# Fitting a minibinder to a bacterial nucleotide kinase

This site on a bacterial nucleotide kinase poses a problem of mixed chemistry. Its largely helical surface sets leucines and prolines right beside acidic and basic side chains. A binder must cover the nonpolar patches while accommodating the neighboring charges.

Target sequence: MKNLVVIGGPKGVGKSAVCRELLSRIDKAVWLDGDWCWLMHPWQVTNETQAMVERNIIVLLRNYLACSAYETIIFDWVLHSELIVRTILSGLQDLECRLTRVSLVCTPEELRARLIADARPPSALDEGVLRLPLYQALDAPCLDTTGLTVSQVVDRVQEMIRTGSKHS

Starting binder sequence: QSPARREALRRIARRIRNYLKVMEEFLKLAGPELANSPPEDRERLGRIAGRIAAEHYNEFAERIRRELREIERQ

The predicted pose of the binder on its target:
């Protein structure tokens, strides 16, 4: 049975670094960042483009889950809304996999510092920080990354994968 | 009263309590951000905060409506 690992969290929390290291530690793993499906010019957010991006994410995840070369599929995205997660997972419901969900969070102060260090614009700081409380409303556990190294966060995510529940 | 209906009502109660807690934490965060911002940034911050609050409410309301429909079907 394949593992689907869904990692949420605000921009700047370190999802990419965590996913990159997790990928390097797991044999037969593949990683999809939802933001890769938004690499377009001009960048336009409409109902049509949002629907297209969600469909493309589902297609990629289905292809990874069907490919015999991979046993662990890592998917990361902001995922601040249970509706978005439910839409994506419903597109995979005919595929059997073990699901692990986690939201990476940290304190507002640490997130601001990380976003400033990344030279993100003020709107990204505002959105990231203001969305932090919303992760507590999701059906996924939160992992507080405040004061942890990337390696320590990955250790905890791997433990969660070992204890993950079946879905499908 | 069926065990399934009772359990669904417990889920609804938990979602309401969690929504109120999350909104309280959100307002505690957003209030100082708006009050301490320069005037030229306040309109942008207000729009962002308002949009996030509305999105969260709409998701909460949709989840409650879905749970209520499940109860009514049983």
């Amino acid at each position: 049975m394949k593992n689907l690992v869904v990692i949420g969290g605000p921009k700047g929390v370190g999802k990419s670094a965590v996913c990159r290291e997790l990928l390097s530690r797991i044999d037969k793993a593949v990683w999809l960042d939802g933001d890769w499906c938004w690499l377009m010019h001009p960048w336009q957010v409409t109902n049509e483009t949002q629907a297209m991006v969600e469909r493309n994410i589902i297609v990629l995840l289905r292809n990874y889950l069907a490919c015999s070369a991979y046993e662990t599929i890592i998917f990361d995205w902001v995922l601040h809304s249970e509706l978005i997660v439910r839409t994506i997972l419903s597109g995979l419901q005919d595929l059997e996999c073990r699901l692990t969900r986690v939201s990476l969070v940290c304190t507002p102060e640490e997130l601001r510092a990380r976003l400033i260090a990344d030279a993100r614009p003020p709107s990204a700081l505002d959105e990231g920080v203001l969305r932090l409380p919303l992760y507590q409303a999701l059906d996924a556990p939160c992992l507080d990354t405040t004061g942890l190294t990337v390696s320590q966060v990955v250790d905890r995510v791997q433990e969660m994968i070992r204890t993950g529940s079946k879905h499908s | 009263q069926s065990p399934a209906r009772r359990e669904a009502l417990r889920r609804i109660a938990r979602r309401i309590r969690n929504y109120l807690k999350v909104m309280e934490e959100f307002l505690k965060l957003a209030g100082p951000e708006l009050a301490n911002s320069p005037p030229e940034d306040r309109e942008r911050l207000g729009r962002i905060a308002g949009r996030i609050a509305a999105e969260h409410y709409n998701e909460f309301a949709e989840r409650i409506r879905r749970e209520l429909r499940e109860i009514e079907r049983q």

All structures and binding effects here are predicted by computation, not measured in a laboratory.

The 74-residue binder meets the target with two helices, and every residue numbered above 74 belongs to the target. Each candidate is built from, and compared with, the working design: the highest-ranked binder so far, initially the starting sequence.

## R44A

Binder Arg44, on the second helix, forms a salt bridge with target Asp126. With alanine there, the ranking is essentially unchanged, and the working design stays. Ala44 has no lasting contact with the target, so the bridge appears dispensable in this setting, perhaps because water competes well for exposed charges.

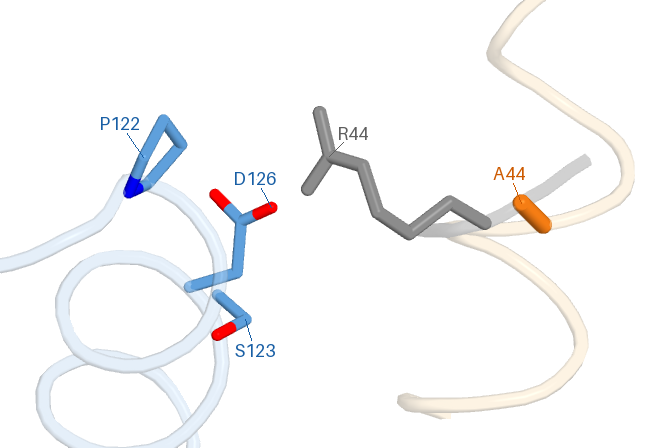
R44A near target Pro122, Ser123 and Asp126, with the old side chain gray, the new one orange and target residues blue. The close-ups each come from a single predicted structure, whose polar contacts are dashed; the description keeps to bonds found in a majority of the models.

## E59D

Glu59, on the binder's second helix, hydrogen-bonds to target Ser81 and the backbone of Glu82 and Leu83. The shorter aspartate ranks about level and is not adopted. It preserves those hydrogen bonds while giving up packing against Leu83, which binder Glu62 takes over. Glutamate's extra length seems unnecessary.

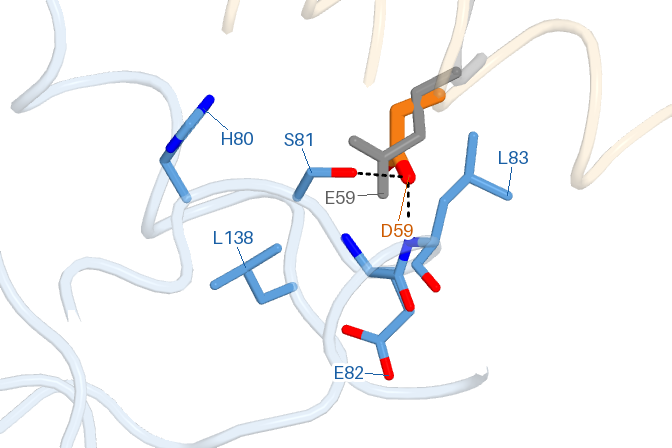
E59D beside target Ser81, Glu82 and Leu83.

## R66P

Further along that helix, binder Arg66 lies against target Arg86, positive charge beside positive charge. Proline makes no appreciable difference to the ranking and is left behind. Pro66 has no stable target contact, and binder Asn18 and His56 lose contacts too. Relief from repulsion may be offset by proline's poor fit in a helix.

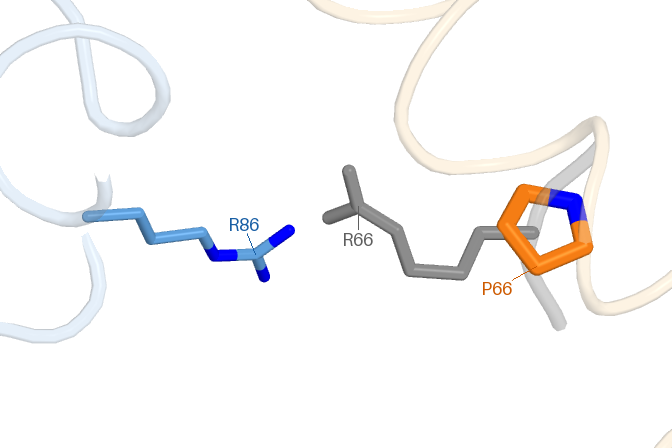
R66P with target Arg86.

## V22W + A49W + R66Y

Val22, on the binder's first helix, nestles against target Pro133, Leu134 and Gln136. Ala49, on the second, grazes Leu130, and Arg66 adjoins Arg86. This candidate ranks far lower and is discarded. No reliable bound arrangement emerges, so its contacts cannot be interpreted. The aromatic rings may overcrowd the interface, but none can be blamed individually.

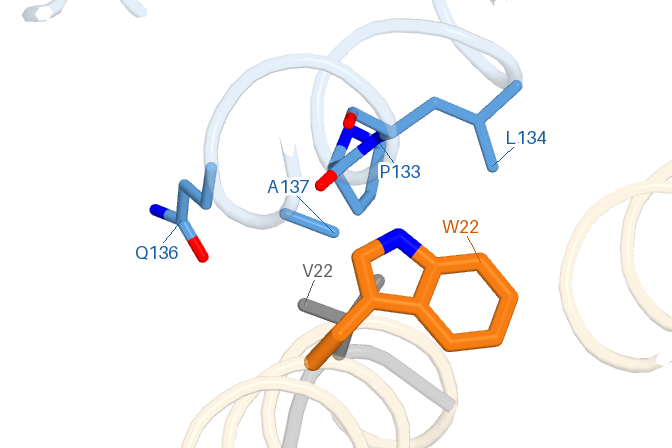
V22W with target Pro133, Leu134, Gln136 and Ala137.

## E33R

Glu33, on the binder's first helix, makes a salt bridge with target Arg112 but also sits near the negative Asp126. Reversing its charge is expected to help, and this candidate becomes the working design. Arg33 bridges to Asp126, while the Arg112 pairing disappears. The likely benefit is that an attraction with a repulsion attached gives way to an attraction alone.

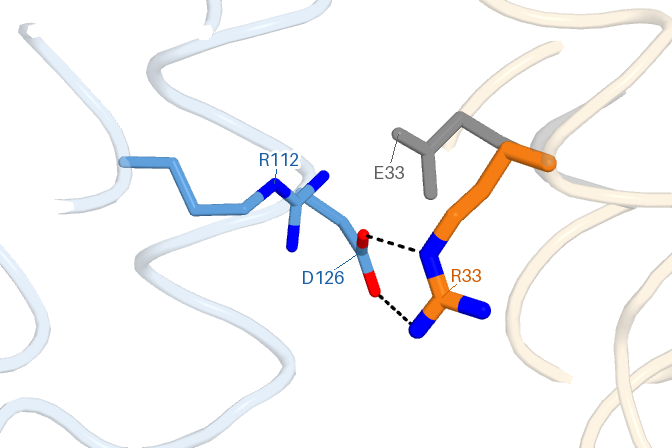
E33R with target Arg112 and Asp126.

## L29N + A30D + R63Q

On the binder's first helix, Leu29 covers target Pro108, Val129 and Pro133, while Ala30 brushes Leu130. On the second, Arg63 bridges to Asp139, hydrogen-bonds to the Ala137 backbone, and lies by Glu82 and Arg86.

Together the replacements are expected to hurt badly, and none is kept. Asn29 loses its hold, Asp30 presses a charge against Leu130, and Gln63 touches only Leu83. The binder's Phe26 contact and Arg33 bridge also vanish. Polar groups probably suit the nonpolar patch poorly, though the changes at position 63 could matter as much.

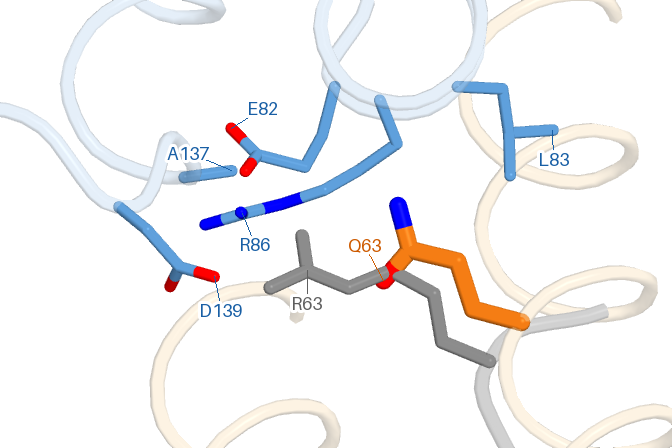
R63Q among target Glu82, Leu83, Arg86, Ala137 and Asp139.

## L45I + E59T + R66Q

All these replacements fall on the binder's second helix. Leu45 rests against target Asp126, Glu59 hydrogen-bonds to the stretch from Ser81 to Leu83, and Arg66 sits near Arg86.

The combination ranks higher and becomes the working design, with Arg33 retained. Ile45 only skims Asp126, Thr59 keeps the Ser81 hydrogen bond and leans on Leu83, and Gln66 lightly touches Leu83 and Arg86. Removing like charges near Glu82 and Arg86 may help, with glutamine suiting a helix better than proline did. The credit cannot be divided among the replacements.

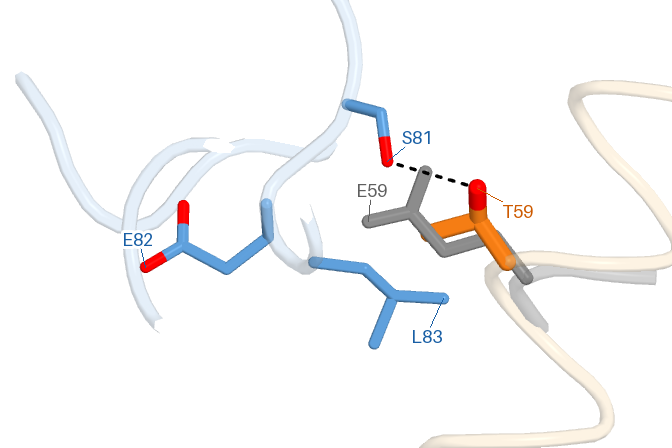
E59T beside target Ser81, Glu82 and Leu83.

## L29I

Binder Leu29 now sits against target Pro108 and Pro133. Its isomer, isoleucine, ranks lower, so leucine stays. Ile29 reaches both prolines, but binder Glu55 loses a hydrogen bond to His80 and Arg63 leaves Glu82. The local contacts do not explain the drop, although branching nearer the backbone could subtly shift the fit.

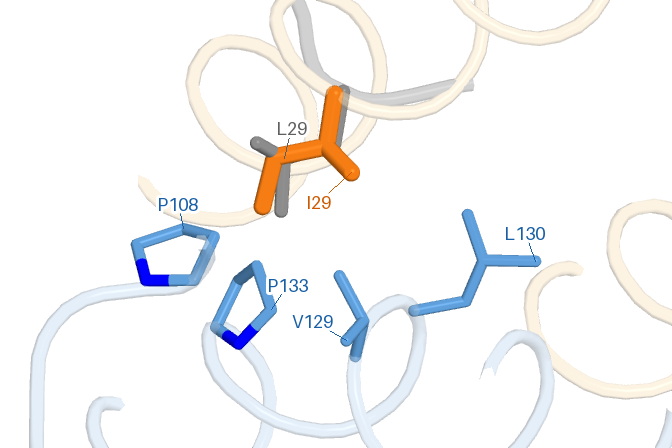
L29I among target Pro108, Val129, Leu130 and Pro133.

## E62Q + R63L + E67M

On the binder's second helix, Glu62 touches target Leu83, Arg63 pairs with Asp139 beside Glu82 and Arg86, and Glu67 has no regular partner. This candidate falls far down the ranking and is dropped. None of the new side chains holds on to the target, and binder Thr59 loses its bond to Ser81. Both candidates lacking Arg63 fare very poorly, suggesting that its salt bridge matters, though neither isolates it.

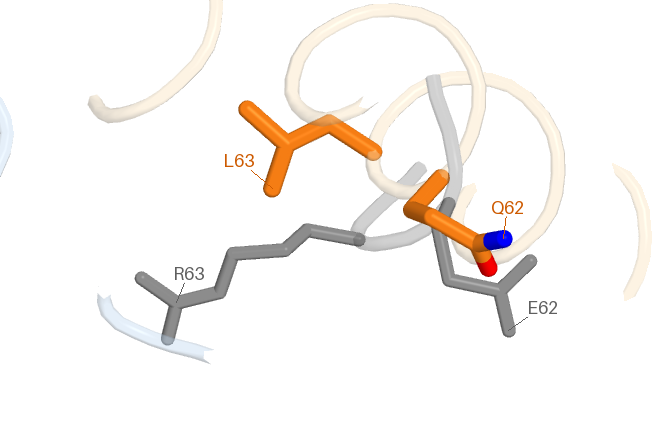
R63L and E62Q, with the old binder laid onto the new pose and no target residue near enough to draw.

## R33E

Binder Arg33 pairs with target Asp126, and this replacement restores the original glutamate. It is expected to hurt, so arginine remains. Glu33 recovers the Arg112 bridge along with its unfavorable closeness to Asp126. The preference for arginine thus holds in two backgrounds, supporting the electrostatic explanation.

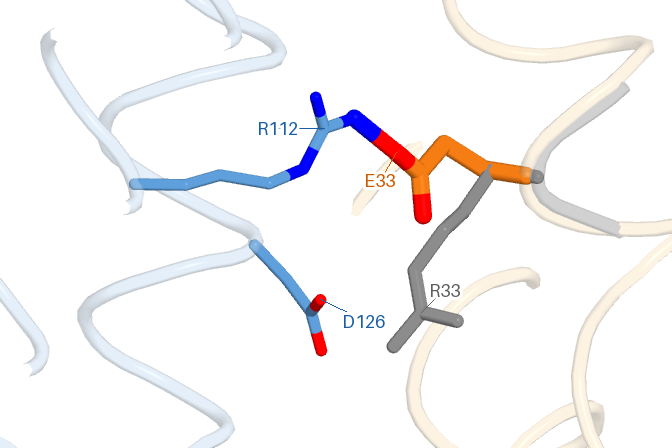
R33E with target Arg112 and Asp126.

## E25L + R33E + I45K

Glu25, on the binder's first helix, lies across target Pro133. Arg33 bridges to Asp126, which Ile45 just reaches. The candidate ranks lower and is set aside. Leu25 only brushes Pro133 and Gln136, Glu33 again sits near Asp126, and Lys45 touches that aspartate without forming a salt bridge. Since R33E is unfavorable alone, the result says little about the other replacements, except that they do not rescue it.

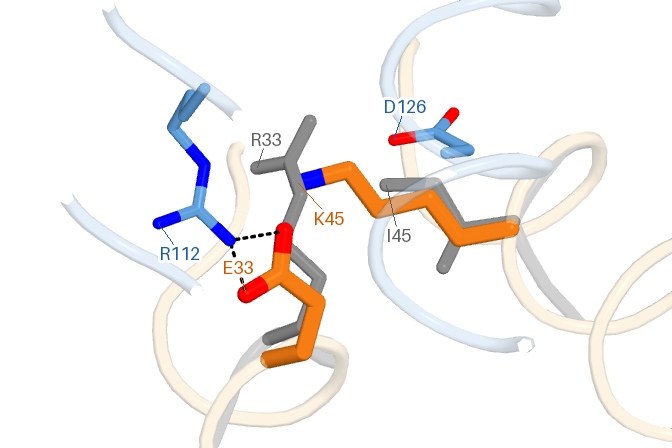
R33E and I45K with target Arg112 and Asp126.

## N18R + V22A + H56F

Asn18, on the binder's first helix, hydrogen-bonds to the backbone of target Gln136 and touches Ala137. Val22 contacts Pro133, Leu134, Gln136 and Ala137, and His56, on the second helix, meets Leu134.

The ranking holds steady, as does the working design. Arg18 bridges to Asp139 and bonds to the Leu138 backbone, and Phe56 reaches Ala137 as well as Leu134. However, Ala22 covers less surface, and binder Ile52 loses Leu130 and Leu134. Gains and losses may cancel.

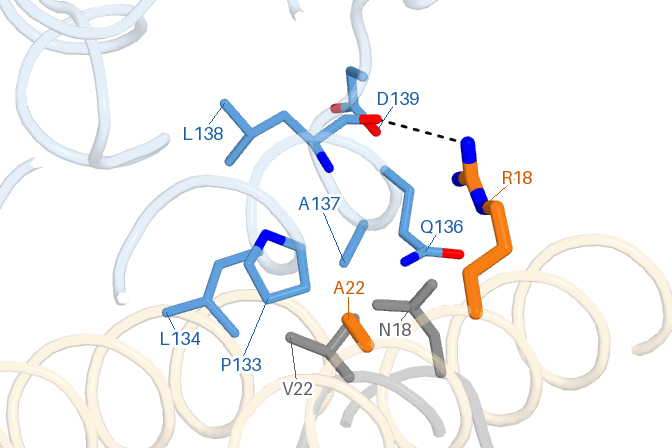
V22A and N18R along target Pro133, Leu134, Gln136, Ala137, Leu138 and Asp139.

## E25D + R44K + E55Q

Binder Glu25 rests on target Pro133, and Arg44 pairs with Asp126. Glu55, on the second helix, hydrogen-bonds to His80 and bridges to Arg131. These conservative replacements are expected to hurt and are not carried forward. Asp25 still meets Pro133, but Lys44 disengages and Gln55 keeps only faint contact with its partners. Given that R44A was tolerated earlier, neutralizing position 55 or shortening position 25 seems the likelier cause.

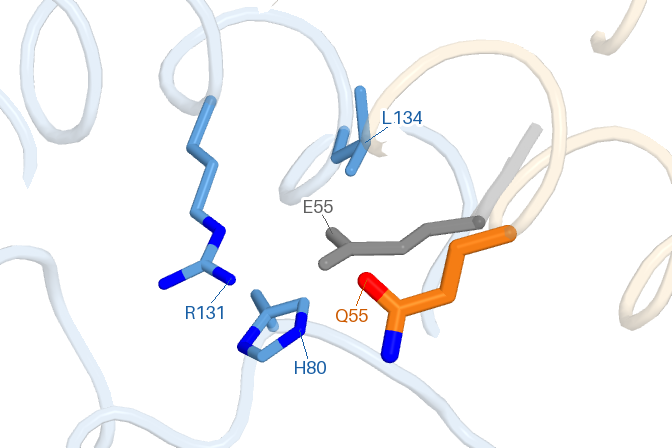
E55Q with target His80, Arg131 and Leu134.

## A49G

Binder Ala49 has only glancing contact with target Leu130. Removing its methyl group lowers the ranking, so alanine stays. Gly49 remains marginally in touch with Leu130, and the contacts offer no clear explanation. Glycine's flexibility may destabilize the second helix.

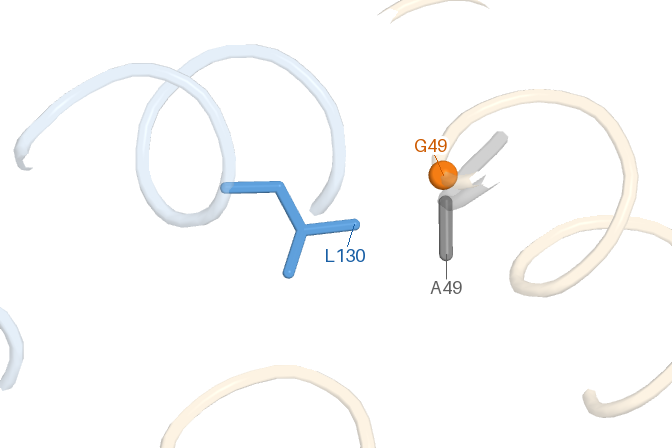
A49G beside target Leu130.

## I48H

Ile48, on the binder's second helix, fits against target Ser123, Asp126 and Glu127. Histidine ranks far lower and is not retained. His48 merely grazes Ser123, and neighboring binder Ile52 loses Glu127. Even polar target residues offer carbon atoms to pack against, and isoleucine probably matches that surface better than a flat, polar ring.

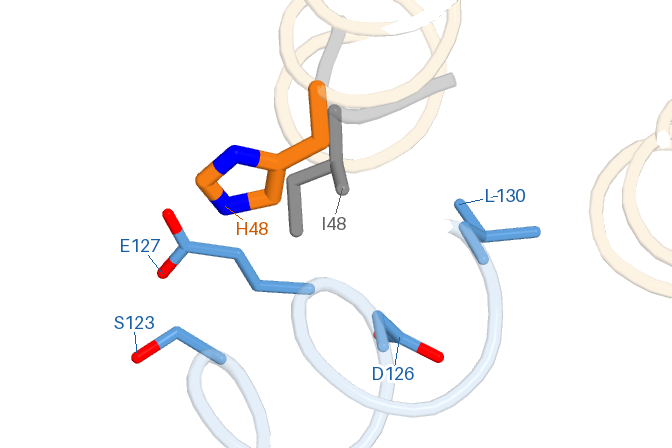
I48H among target Ser123, Asp126, Glu127 and Leu130.

## E25A

Binder Glu25 contacts target Pro133 without forming a salt bridge. Trimming it to alanine is expected to hurt, and glutamate is kept. Ala25 still touches Pro133, leaving the loss unexplained by the contacts. Glutamate may cover the proline more fully, or its charge may help at longer range.

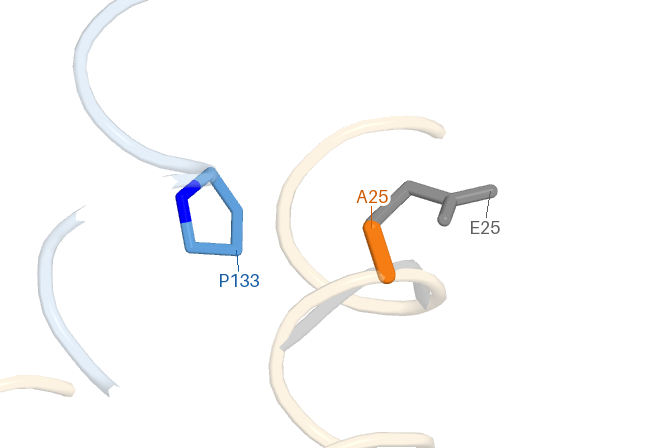
E25A against target Pro133.

## F26T

Phe26, on the binder's first helix, sets its ring against target Leu130. With threonine, the candidate ranks lower, leaving the working design intact. Thr26 only skims Leu130 and Pro133, while binder Asn18 and Val22 both lose contact with Gln136. The large ring probably both shields the leucine and helps seat the helix.

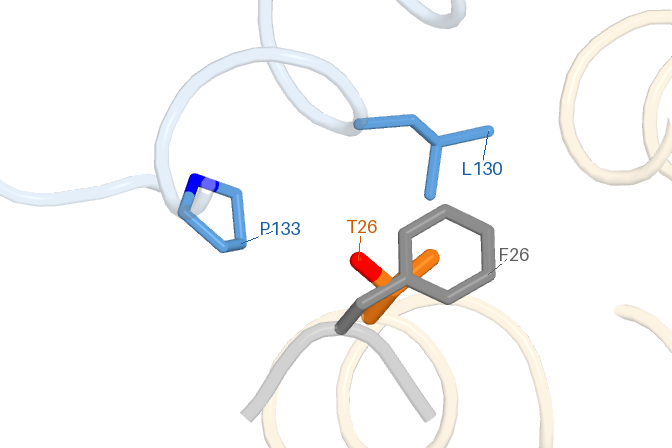
F26T with target Leu130 and Pro133.

## A49F + R51E + I52F

Along the binder's second helix, Ala49 brushes target Leu130, and Arg51 bridges to Glu127 while lying near Arg131. Ile52 fits among Glu127, Leu130, Arg131 and Leu134.

This set is expected to hurt severely and is not adopted. Phe49 finds no lasting partner, and Phe52 shifts toward Pro133, abandoning Glu127 and Leu130. Glu51 pairs with Arg131 but now lies near Glu127, exchanging one charge conflict for another. The added bulk may disturb the packing, though the effects cannot be separated.

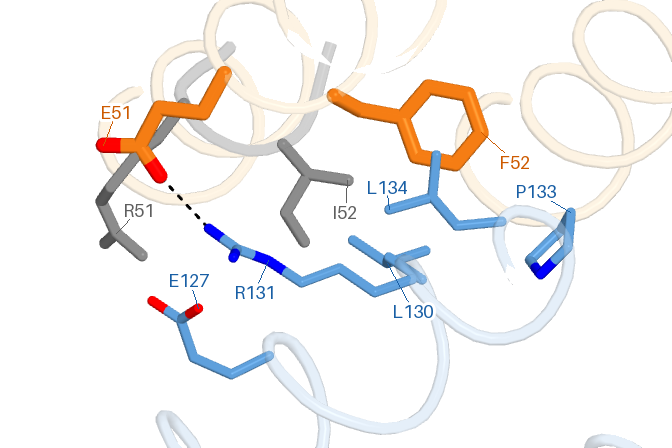
I52F and R51E among target Glu127, Leu130, Arg131, Pro133 and Leu134.

## The final design

The best design overall carries E33R + L45I + E59T + R66Q. It ranks far higher than the starting binder, and its interface is predicted with confidence.

Final binder sequence: QSPARREALRRIARRIRNYLKVMEEFLKLAGPRLANSPPEDRERIGRIAGRIAAEHYNTFAERIRQELREIERQ

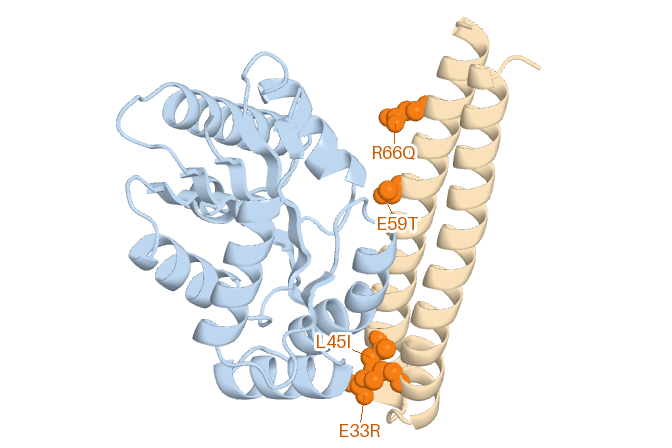
The final complex, with the target pale blue, the binder pale orange and side chains that differ from the start as orange spheres.

## What this target wants

The predictions favor nonpolar side chains of the right shape along the target helix bearing Leu130, Pro133 and Leu134. Single replacements support an aromatic Phe26 against Leu130, Leu29 against the prolines, a small Ala49 and especially Ile48 beside Asp126 and Glu127. Val22 and Ile52 complete this surface, although they were changed only in combinations.

Around that core, the predictions favor arginine at binder position 33, facing target Asp126, and glutamate at 25, over Pro133. Less direct evidence supports keeping Glu55 by His80 and Arg131, and Arg63 by Asp139. Neutral, polar Thr59 and Gln66 are favored as a group with Ile45, while the Arg44 bridge appears optional in the starting binder.

The computed results argue against an acid at position 33, glycine at 49, polar side chains in place of the nonpolar core, and several new aromatic rings crowded into the interface at once.